Scientist: The target is a DUF6673 domain-containing protein from Lachnospiraceae, with this sequence: MSQNDNERIWKINGLELELDLEDADIFEKVMKSFEQMDADANSLDKVGSMPGFIRGYCNVHYKFYDRVFGDGTGEKIFGGKKNTRICDEVYDNFLNFMQTAVKKANARRFEISNKYAPNREQRRGKKKNFKSYNGGKR

The starting design is a 79-residue minibinder: MSEEEIKKEVREFLKEMAKDLNPKTEFLVFLFFMKKFGYDMDKALEMAEEFVKYVKEGRLEEYLDKAIKEVLEFLKEKQ

Folding the sequences together gives this model.
């Protein structure tokens, strides 16, 4: 991405898909989507034929991206192909992006927490004035 | 899930992730610990970063023992 804001944009197969993990609803949706993907994959019952298994496995991936990015996203990413290797390659790419996105969101959280902590030297100066302390407390 | 099943799950998963250490496996370890520590992002990131460090230092078995202990302690305190 041309502006160094790429930590919110996943680039795949010519698409640019925004995912902002500083948004609480998006973060929750992404985490729930991973949980649902696990559930969908675990419910894959070795469907009986190889083409049936392939379609079922790919459907788990299509549904995952549709949940995360919106209806039709899986179709845009995969172009209608039902190929388990391509699904795995795209998923690996997404996980690498997710690592970057999560690290950025965590760095932002830490930065915000530090911003709202009282300045230690200002607090020390206020305590030296002892206006907020009862002098006979000790 | 029994204590022994948790130990086996944690050990087997982390050994598999350690075979090919890269950003995606670090994220998968993070996601695993998100689930184990009740979606505590600080804890999960700490565990994943420590995993990478211990694996790179050749201390995987030491990390496994540590991670199992921490998961089991969290589950006990949650109850």
């Amino acid at each position: 991405m041309s502006q160094n804001d790429n930590e919110r944009i996943w680039k795949i197969n010519g698409l640019e898909l925004e995912l902002d993990l500083e948004d609480a609803d998006i973060f929750e949706k992404v985490m729930k989507s991973f949980e649902q993907m696990d559930a969908d994959a675990n419910s894959l019952d070795k469907v009986g034929s190889m083409p049936g298994f392939i379609r079922g496995y790919c459907n788990v991936h299509y549904k995952f991206y549709d949940r995360v990015f919106g209806d039709g996203t899986g179709e845009k990413i995969f172009g209608g192909k039902k190929n388990t290797r391509i699904c795995d390659e795209v998923y690996d790419n997404f996980l690498n992006f997710m690592q970057t996105a999560v690290k950025k969101a965590n760095a932002r959280r830490f930065e915000i927490s530090n911003k709202y902590a009282p300045n230690r030297e200002q607090r020390r100066g206020k305590k030296k004035n002892f206006k907020s302390y009862n002098g006979g407390k000790r | 899930m029994s204590e022994e099943e948790i130990k086996k799950e944690v050990r087997e998963f982390l050994k598999e992730m350690a075979k090919d250490l890269n950003p995606k496996t670090e994220f998968l370890v993070f996601l695993f610990f998100m689930k184990k520590f009740g979606y505590d992002m600080d804890k999960a990131l700490e565990m994943a970063e420590e995993f990478v460090k211990y694996v790179k230092e050749g201390r995987l078995e030491e990390y496994l023992d540590k991670a199992i202990k921490e998961v089991l302690e969290f589950l006990k305190e949650k109850q």

How does it sit?

Colleague: Every structure, gain, loss and unchanged result here is a computed estimate rather than a measurement. The binder's second helix supplies most of the interface. Its Phe27 nestles among the target's Phe34, Leu95, Met98, Gln99 and Val102, with the binder's Leu28, Phe30 and Leu31 adding hydrophobic contacts alongside. Binder Lys24 and Lys35 form salt bridges with target Asp92 and Asp38, respectively. The third helix lies against target Asn106, and its Asp42 pairs with target Arg109.

Scientist: What happens with tyrosine in place of the binder's Met41 and phenylalanine in place of its Leu45?

Colleague: Both are in the third helix. Met41 touches the target's Phe27, Ala105 and Asn106, while Leu45 touches only Asn106. The mutant is predicted to bind better and becomes the best design so far. Tyr41 keeps only target Phe27, but Phe45 spreads across target Val102, Lys103 and Asn106, and binder Phe30 and Met34 now reach target Met31. Broader coverage by the ring at 45 may help, though either substitution could be responsible.

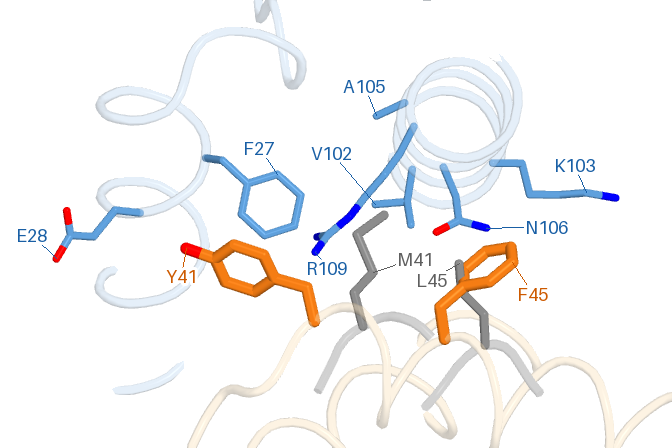
Tyrosine in place of Met41 and phenylalanine in place of Leu45 near target Phe27, Val102 and Asn106, with old side chains gray, new ones orange and target residues blue. Only one of the repeated predictions is pictured each time, with dashes for its possible hydrogen bonds; a bond that most other predictions lack is treated as absent in the text.

Scientist: How about lysine in place of Pro23, with tryptophan in place of Phe45?

Colleague: Pro23, in the second helix, rests against target Asn96 and Gln99, and Phe45 covers the patch just described. Predicted binding is weaker. Trp45 reaches nothing new, Lys23 only grazes proline's partners, and binder Lys24 loses a backbone hydrogen bond to target Asn96. Proline's rigidity may help position that end of the helix.

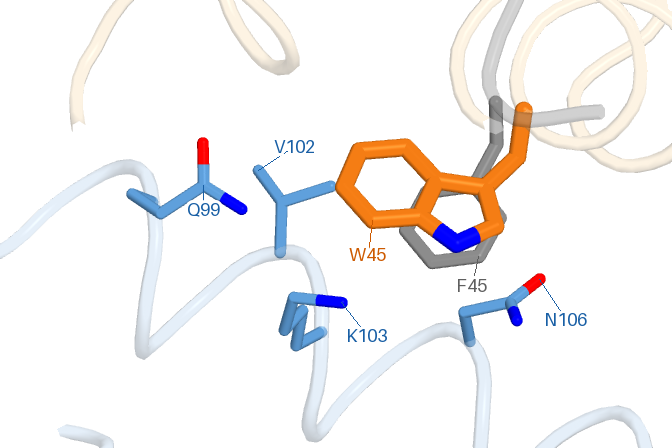
Tryptophan in place of Phe45, beside target Val102, Lys103 and Asn106.

Scientist: And tyrosine in place of Glu26, with arginine in place of Phe30?

Colleague: From the second helix, Glu26 hydrogen-bonds to target Gln99 and Phe30 touches target Met31. This is a large predicted loss, with no reliable placement of the binder. Disturbing the hydrogen bond or putting a charge against a hydrophobic surface could each contribute.

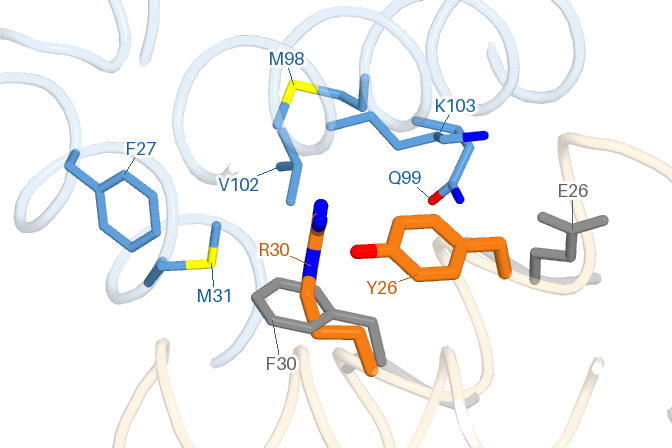
Tyrosine in place of Glu26 and arginine in place of Phe30, overlaid on the earlier pose near target Met31, Gln99 and Val102.

Scientist: What about lysine in place of Tyr39 and glutamate in place of Ala48?

Colleague: Tyr39, in a loop, leans on target Glu35, while Ala48, in the third helix, has no lasting contact. Predicted binding is stronger, and both substitutions carry forward. Lys39 forms a salt bridge with Glu35, and Glu48 just brushes target Gln99. The new charge pair is the likelier explanation, although its effect isn't isolated.

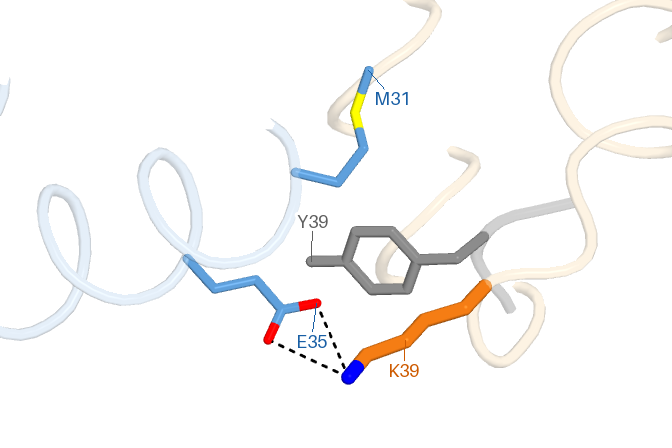
Lysine in place of Tyr39, with target Met31 and Glu35.

Scientist: Suppose the binder has tryptophan in place of Phe27 and isoleucine in place of Lys53.

Colleague: Binder Phe27 occupies the hydrophobic patch around target Leu95 and Met98, whereas Lys53, in the third helix, has no regular partner on the target. The mutant is predicted to bind far worse, and its position is uncertain. Tryptophan may be too bulky for that site, though an effect of Ile53 can't be excluded.

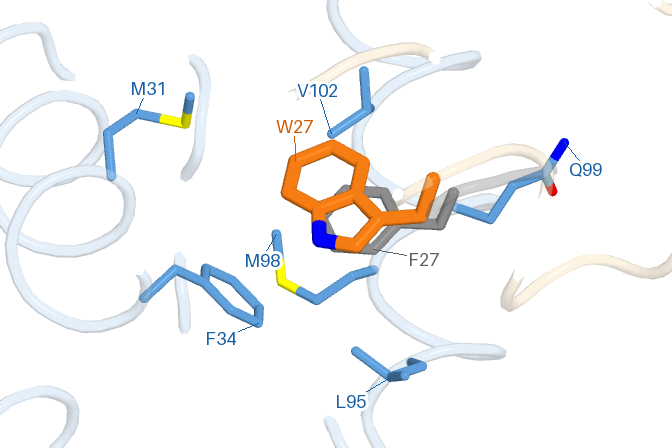
Tryptophan in place of binder Phe27, among target Phe34, Leu95, Met98 and Val102.

Scientist: What does tyrosine in place of Lys66 do?

Colleague: Lys66 is in the fourth helix and makes no sustained target contact. Predicted binding is about the same, so lysine stays. The binder shifts, but Tyr66 finds no partner either, and the contacts don't explain the movement.

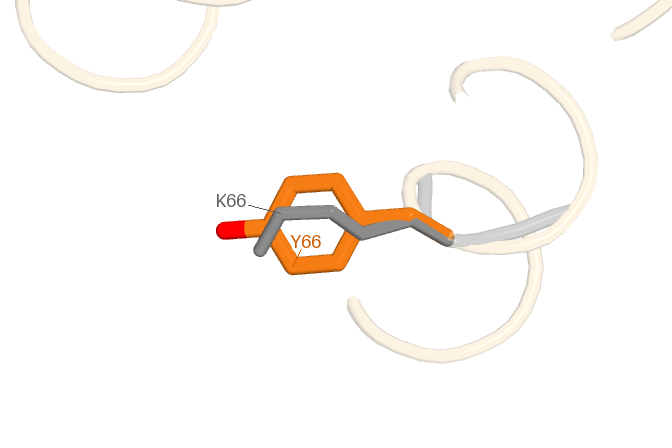
Tyrosine in place of Lys66, with the old binder overlaid on the new pose and no target residue close enough to draw.

Scientist: And lysine in place of Glu26, together with serine in place of Phe45?

Colleague: In the best design so far, Glu26 bonds to target Gln99, and Phe45 lies over target Val102 and Asn106. Predicted binding is much weaker, and no dependable arrangement emerges. Serine probably leaves the ring's patch uncovered, while a positive charge at 26 may be unwelcome near target Lys103.

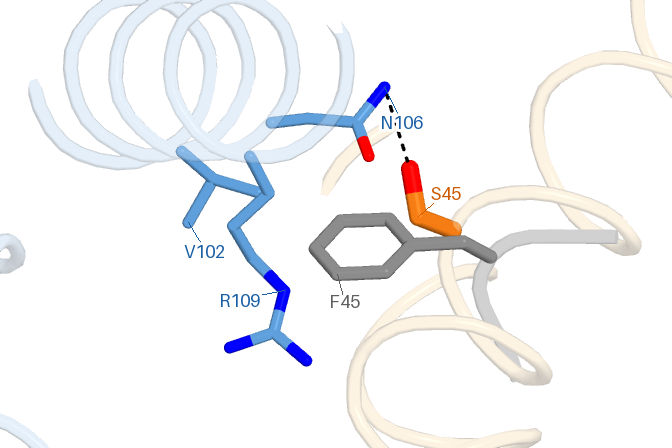
Serine in place of Phe45, near target Val102, Asn106 and Arg109.

Scientist: What of histidine in place of Glu26 and phenylalanine in place of Glu49?

Colleague: Glu26 has its bond to target Gln99, and Glu49, in the third helix, skims target Asn106 and Tyr133. The pair brings a large predicted loss. There is no trustworthy structure to interpret, but removing these acidic side chains might spoil the match to a basic part of the target.

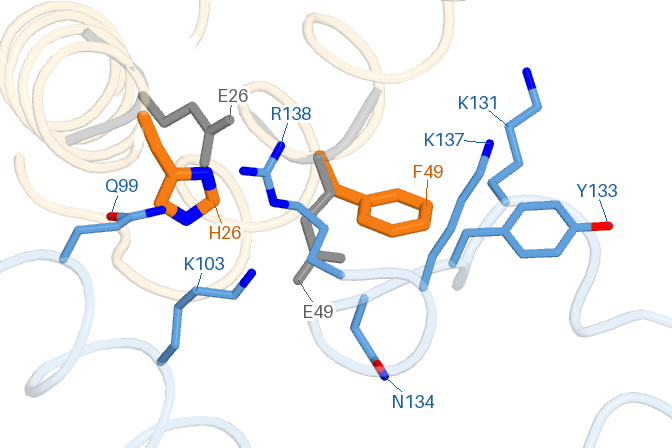
Histidine in place of Glu26 and phenylalanine in place of Glu49, overlaid on the earlier pose near target Gln99, Lys103 and Tyr133.

Scientist: How does arginine in place of Glu26 fare, with methionine in place of Glu48?

Colleague: Both glutamates meet target Gln99, Glu26 through its hydrogen bond and Glu48 only faintly. This mutant is predicted to bind much worse and cannot be placed with confidence. Suspicion grows around Glu26, although each of these replacements comes with another substitution.

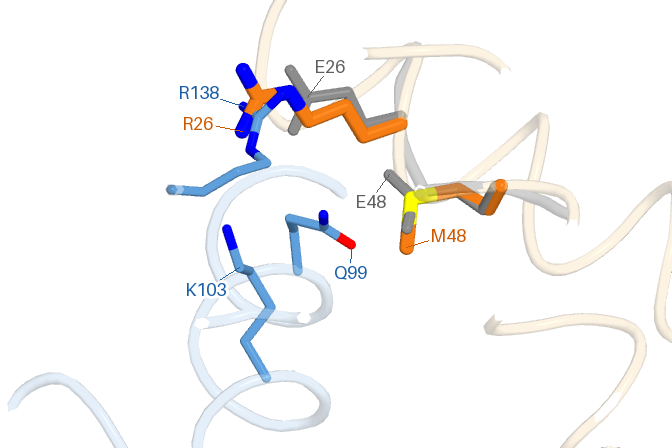
Arginine in place of Glu26 and methionine in place of Glu48, overlaid on the earlier pose near target Gln99, Lys103 and Arg138.

Scientist: What about glutamine in place of Glu50?

Colleague: Glu50 sits in the third helix without a persistent target contact. The predicted effect is neutral, and the substitution isn't kept. Gln50 doesn't engage the target either, which suggests this particular charge matters little.

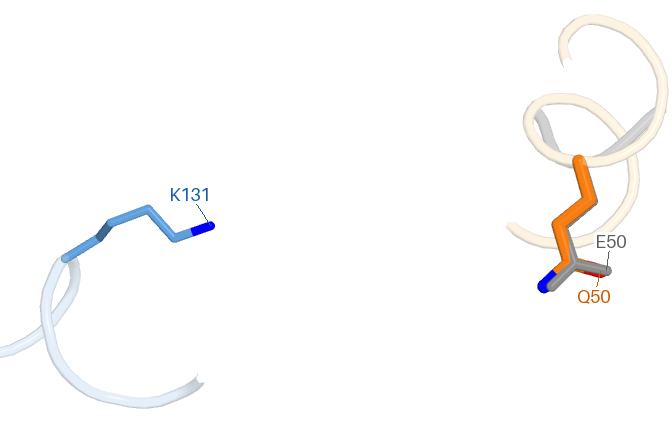
Glutamine in place of Glu50, with target Lys131.

Scientist: And aspartate in place of both Glu26 and Glu50?

Colleague: Only Glu26 has a steady partner, target Gln99. Predicted binding is weaker. Asp26 still hydrogen-bonds to Gln99 and also rests against it, while Asp50 stays out of contact, so the contacts don't account for the loss. Glutamate's longer reach may matter, or aspartate's poorer tendency to form helices may tell at either position.

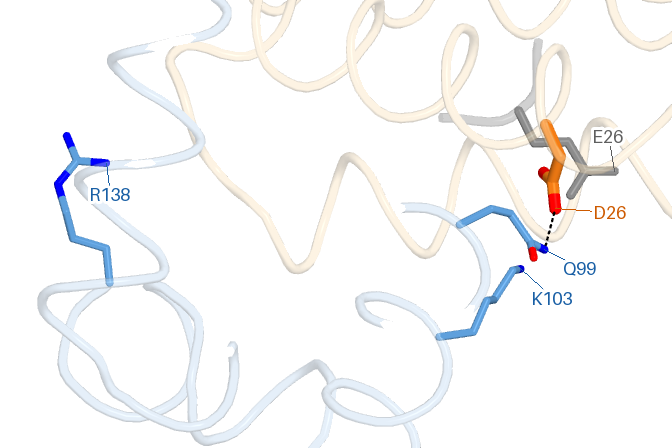
Aspartate in place of Glu26, near target Gln99, Lys103 and Arg138.

Scientist: What happens with asparagine in place of Lys24 and arginine in place of Phe45?

Colleague: Lys24, in the second helix, lies along target Asp92 and Leu95, with a salt bridge to Asp92 and a backbone hydrogen bond to Asn96. Phe45 covers target Val102 and Asn106. The predicted loss is large. The binder sits differently, with Asn24 against target Asn106 and Arg45 out of steady contact. Giving up both a charge pair and a hydrophobic contact probably undermines the original arrangement.

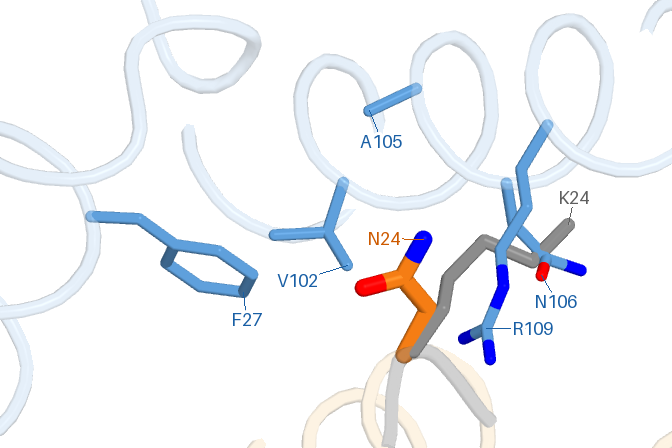
Asparagine in place of Lys24, with the old binder overlaid on the new pose near target Phe27, Val102 and Asn106.

Scientist: How about alanine in place of Met34?

Colleague: Met34, in the second helix, touches target Met31. The result is a predicted gain, making this the best design so far. Ala34 has no lasting target contact, but binder Tyr41 now reaches Met31. Trimming a long, flexible side chain may make room for that ring, and alanine also suits a helix. Since this substitution comes alone, it earns the credit.

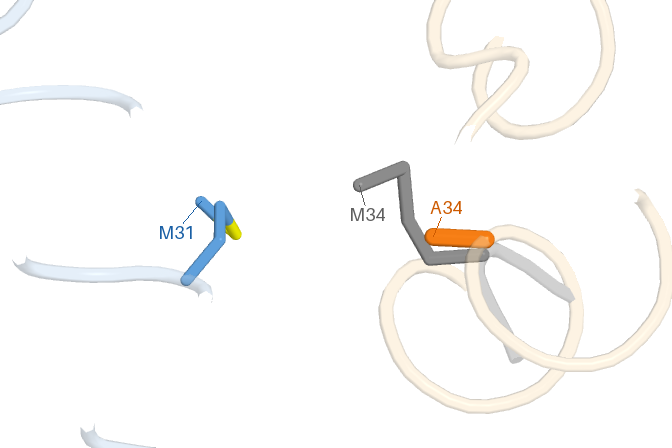
Alanine in place of Met34, beside target Met31.

Scientist: And tyrosine in place of Lys24, with isoleucine in place of the binder's Phe27?

Colleague: Lys24 pairs with target Asp92, and the Phe27 ring lies among target Phe34, Leu95, Met98, Gln99 and Val102. Predicted binding is far weaker. The binder adopts another orientation, where Tyr24 hydrogen-bonds to the backbone of target Leu21 and Ile27 meets the target's Phe27, Met31 and Val102. These new contacts apparently fail to make up for the original ones.

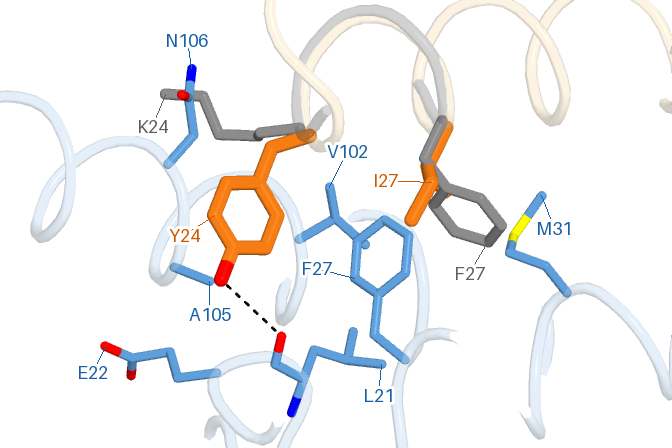
Tyrosine in place of Lys24 and isoleucine in place of binder Phe27, with the old binder overlaid on the new pose near target Leu21, Phe27, Met31 and Val102.

Scientist: What if the binder has alanine in place of Phe27 and tryptophan in place of Leu28?

Colleague: Phe27 fills the central hydrophobic patch, and its neighbor Leu28 touches target Leu95. A large predicted loss follows, without a credible bound structure. Alanine probably leaves a gap that a big ring next door, pointing another way off the helix, cannot fill.

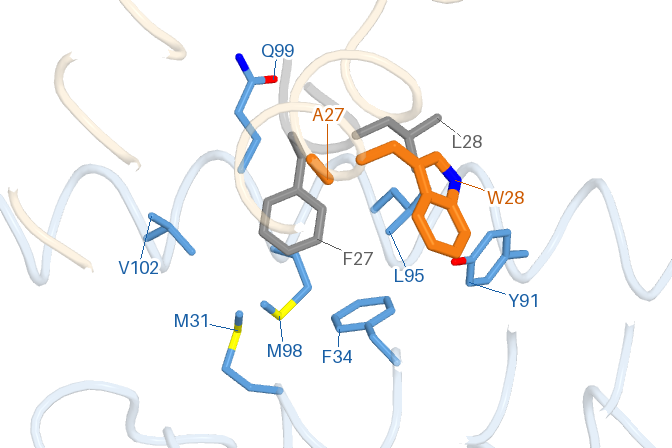
Alanine in place of binder Phe27 and tryptophan in place of Leu28, near target Phe34, Tyr91, Leu95 and Met98.

Scientist: What about tyrosine in place of Lys39 and leucine in place of Phe45?

Colleague: Lys39 pairs with target Glu35, and Phe45 spans target Val102 and Asn106. With these starting residues restored, the mutant is predicted to bind worse. Tyr39 hydrogen-bonds to Glu35 but offers no opposite charge, Leu45 reaches only Asn106, and binder Phe30 also loses Val102. That supports a role for the salt bridge, the ring or both.

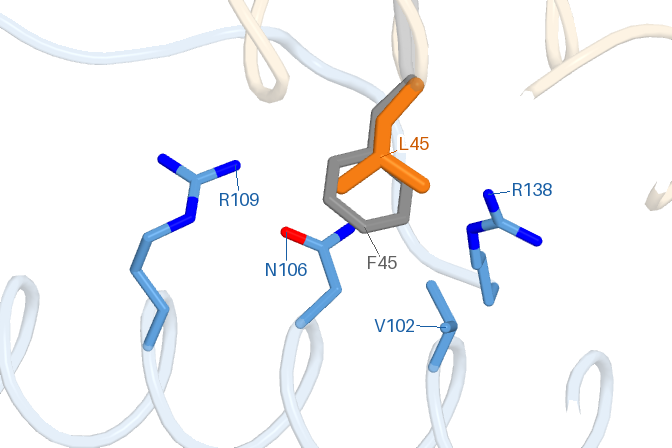
Leucine in place of Phe45, near target Val102, Asn106 and Arg109.

Scientist: And tyrosine in place of both Phe27 and Phe30 on the binder?

Colleague: Phe27 sits in the patch around target Leu95 and Met98, while Phe30 touches target Met31 and Val102. Predicted binding is much weaker, and the placement is unresolved. Each ring gains only a hydroxyl, but burying one without a hydrogen-bond partner is costly, which may be the trouble at either site.

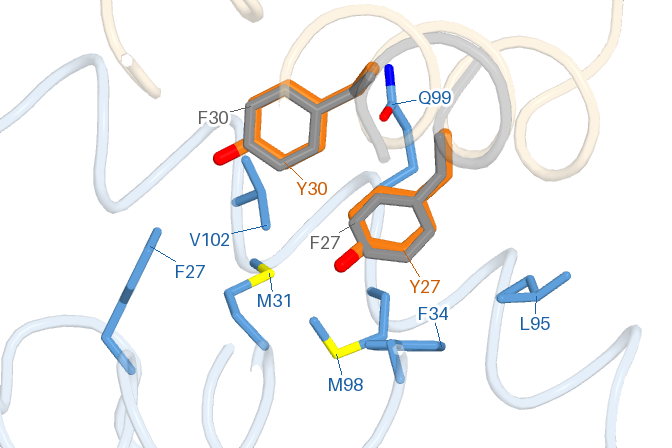
Tyrosine in place of binder Phe27 and Phe30, among target Met31, Phe34, Leu95, Met98 and Val102.

Scientist: How does arginine in place of Leu31 fare, with glycine in place of Phe45?

Colleague: Leu31, in the second helix, rests on target Phe34, and Phe45 on target Val102 and Asn106. The mutant is predicted to bind far worse. The binder shifts, with Arg31 keeping Phe34 and forming a salt bridge to target Asp38, and binder Glu26 pairing with target Lys103. However, Gly45 hardly reaches Asn106, and binder Leu28 leaves target Leu95. The added charge pairs seem unable to offset the lost packing, and glycine may also loosen the third helix.

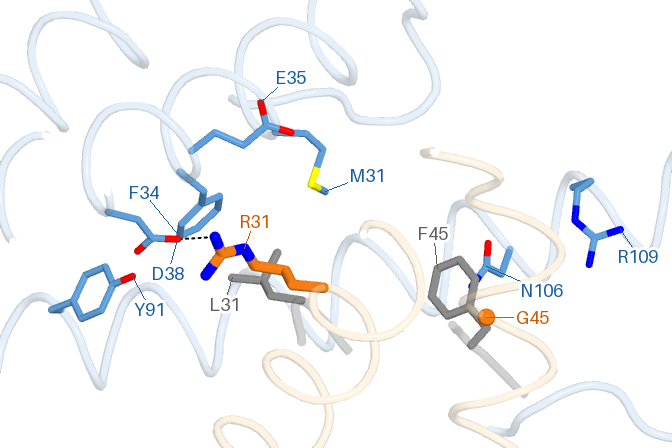
Arginine in place of Leu31 and glycine in place of Phe45, near target Phe34, Asp38 and Asn106.

Scientist: Which design is best overall?

Colleague: The one carrying Ala34, Lys39, Tyr41, Phe45 and Glu48: MSEEEIKKEVREFLKEMAKDLNPKTEFLVFLFFAKKFGKDYDKAFEMEEEFVKYVKEGRLEEYLDKAIKEVLEFLKEKQ

Its predicted binding is far stronger than the starting design's, and its interface is modelled with confidence.

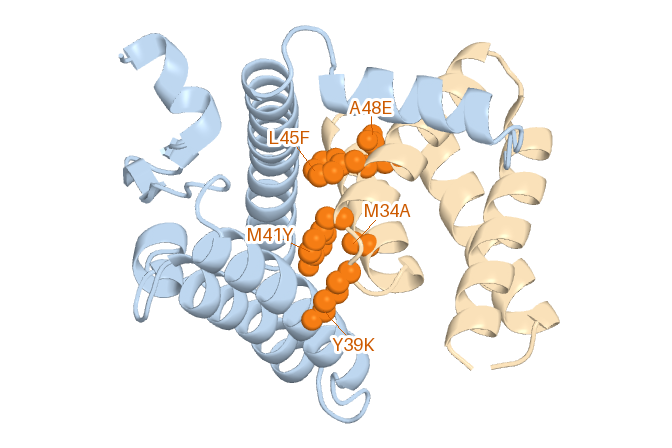
The whole final complex, with the target pale blue, the binder pale orange and the side chains that differ from the start as orange spheres.

Scientist: So what does this target want from a binder?

Colleague: The predictions favor a closely fitted hydrophobic center. That means phenylalanine at binder position 27 against target Phe34, Leu95 and Met98, at 30 against Met31 and Val102, and at 45 against Val102 and Asn106, supported by the binder's Leu28 and Leu31. A small residue at binder position 34 appears to let Tyr41 reach target Met31.

Around that center, they favor matched polar partners: binder Lys24 with target Asp92, binder Glu26 with target Gln99, and binder Lys39 with target Glu35. Binder Pro23 rests on target Asn96 and Gln99, and binder Asp42 keeps its salt bridge to target Arg109, though no mutant tests that pair.

They argue against resizing the binder's phenylalanines at 27, 30 and 45 or making them polar, replacing its Glu26 or Lys24, and trading hydrophobic packing for extra salt bridges. Those warnings rest on paired substitutions, so each residue's share is uncertain. The single substitutions away from the interface, at binder positions 50 and 66, leave predicted binding essentially unchanged.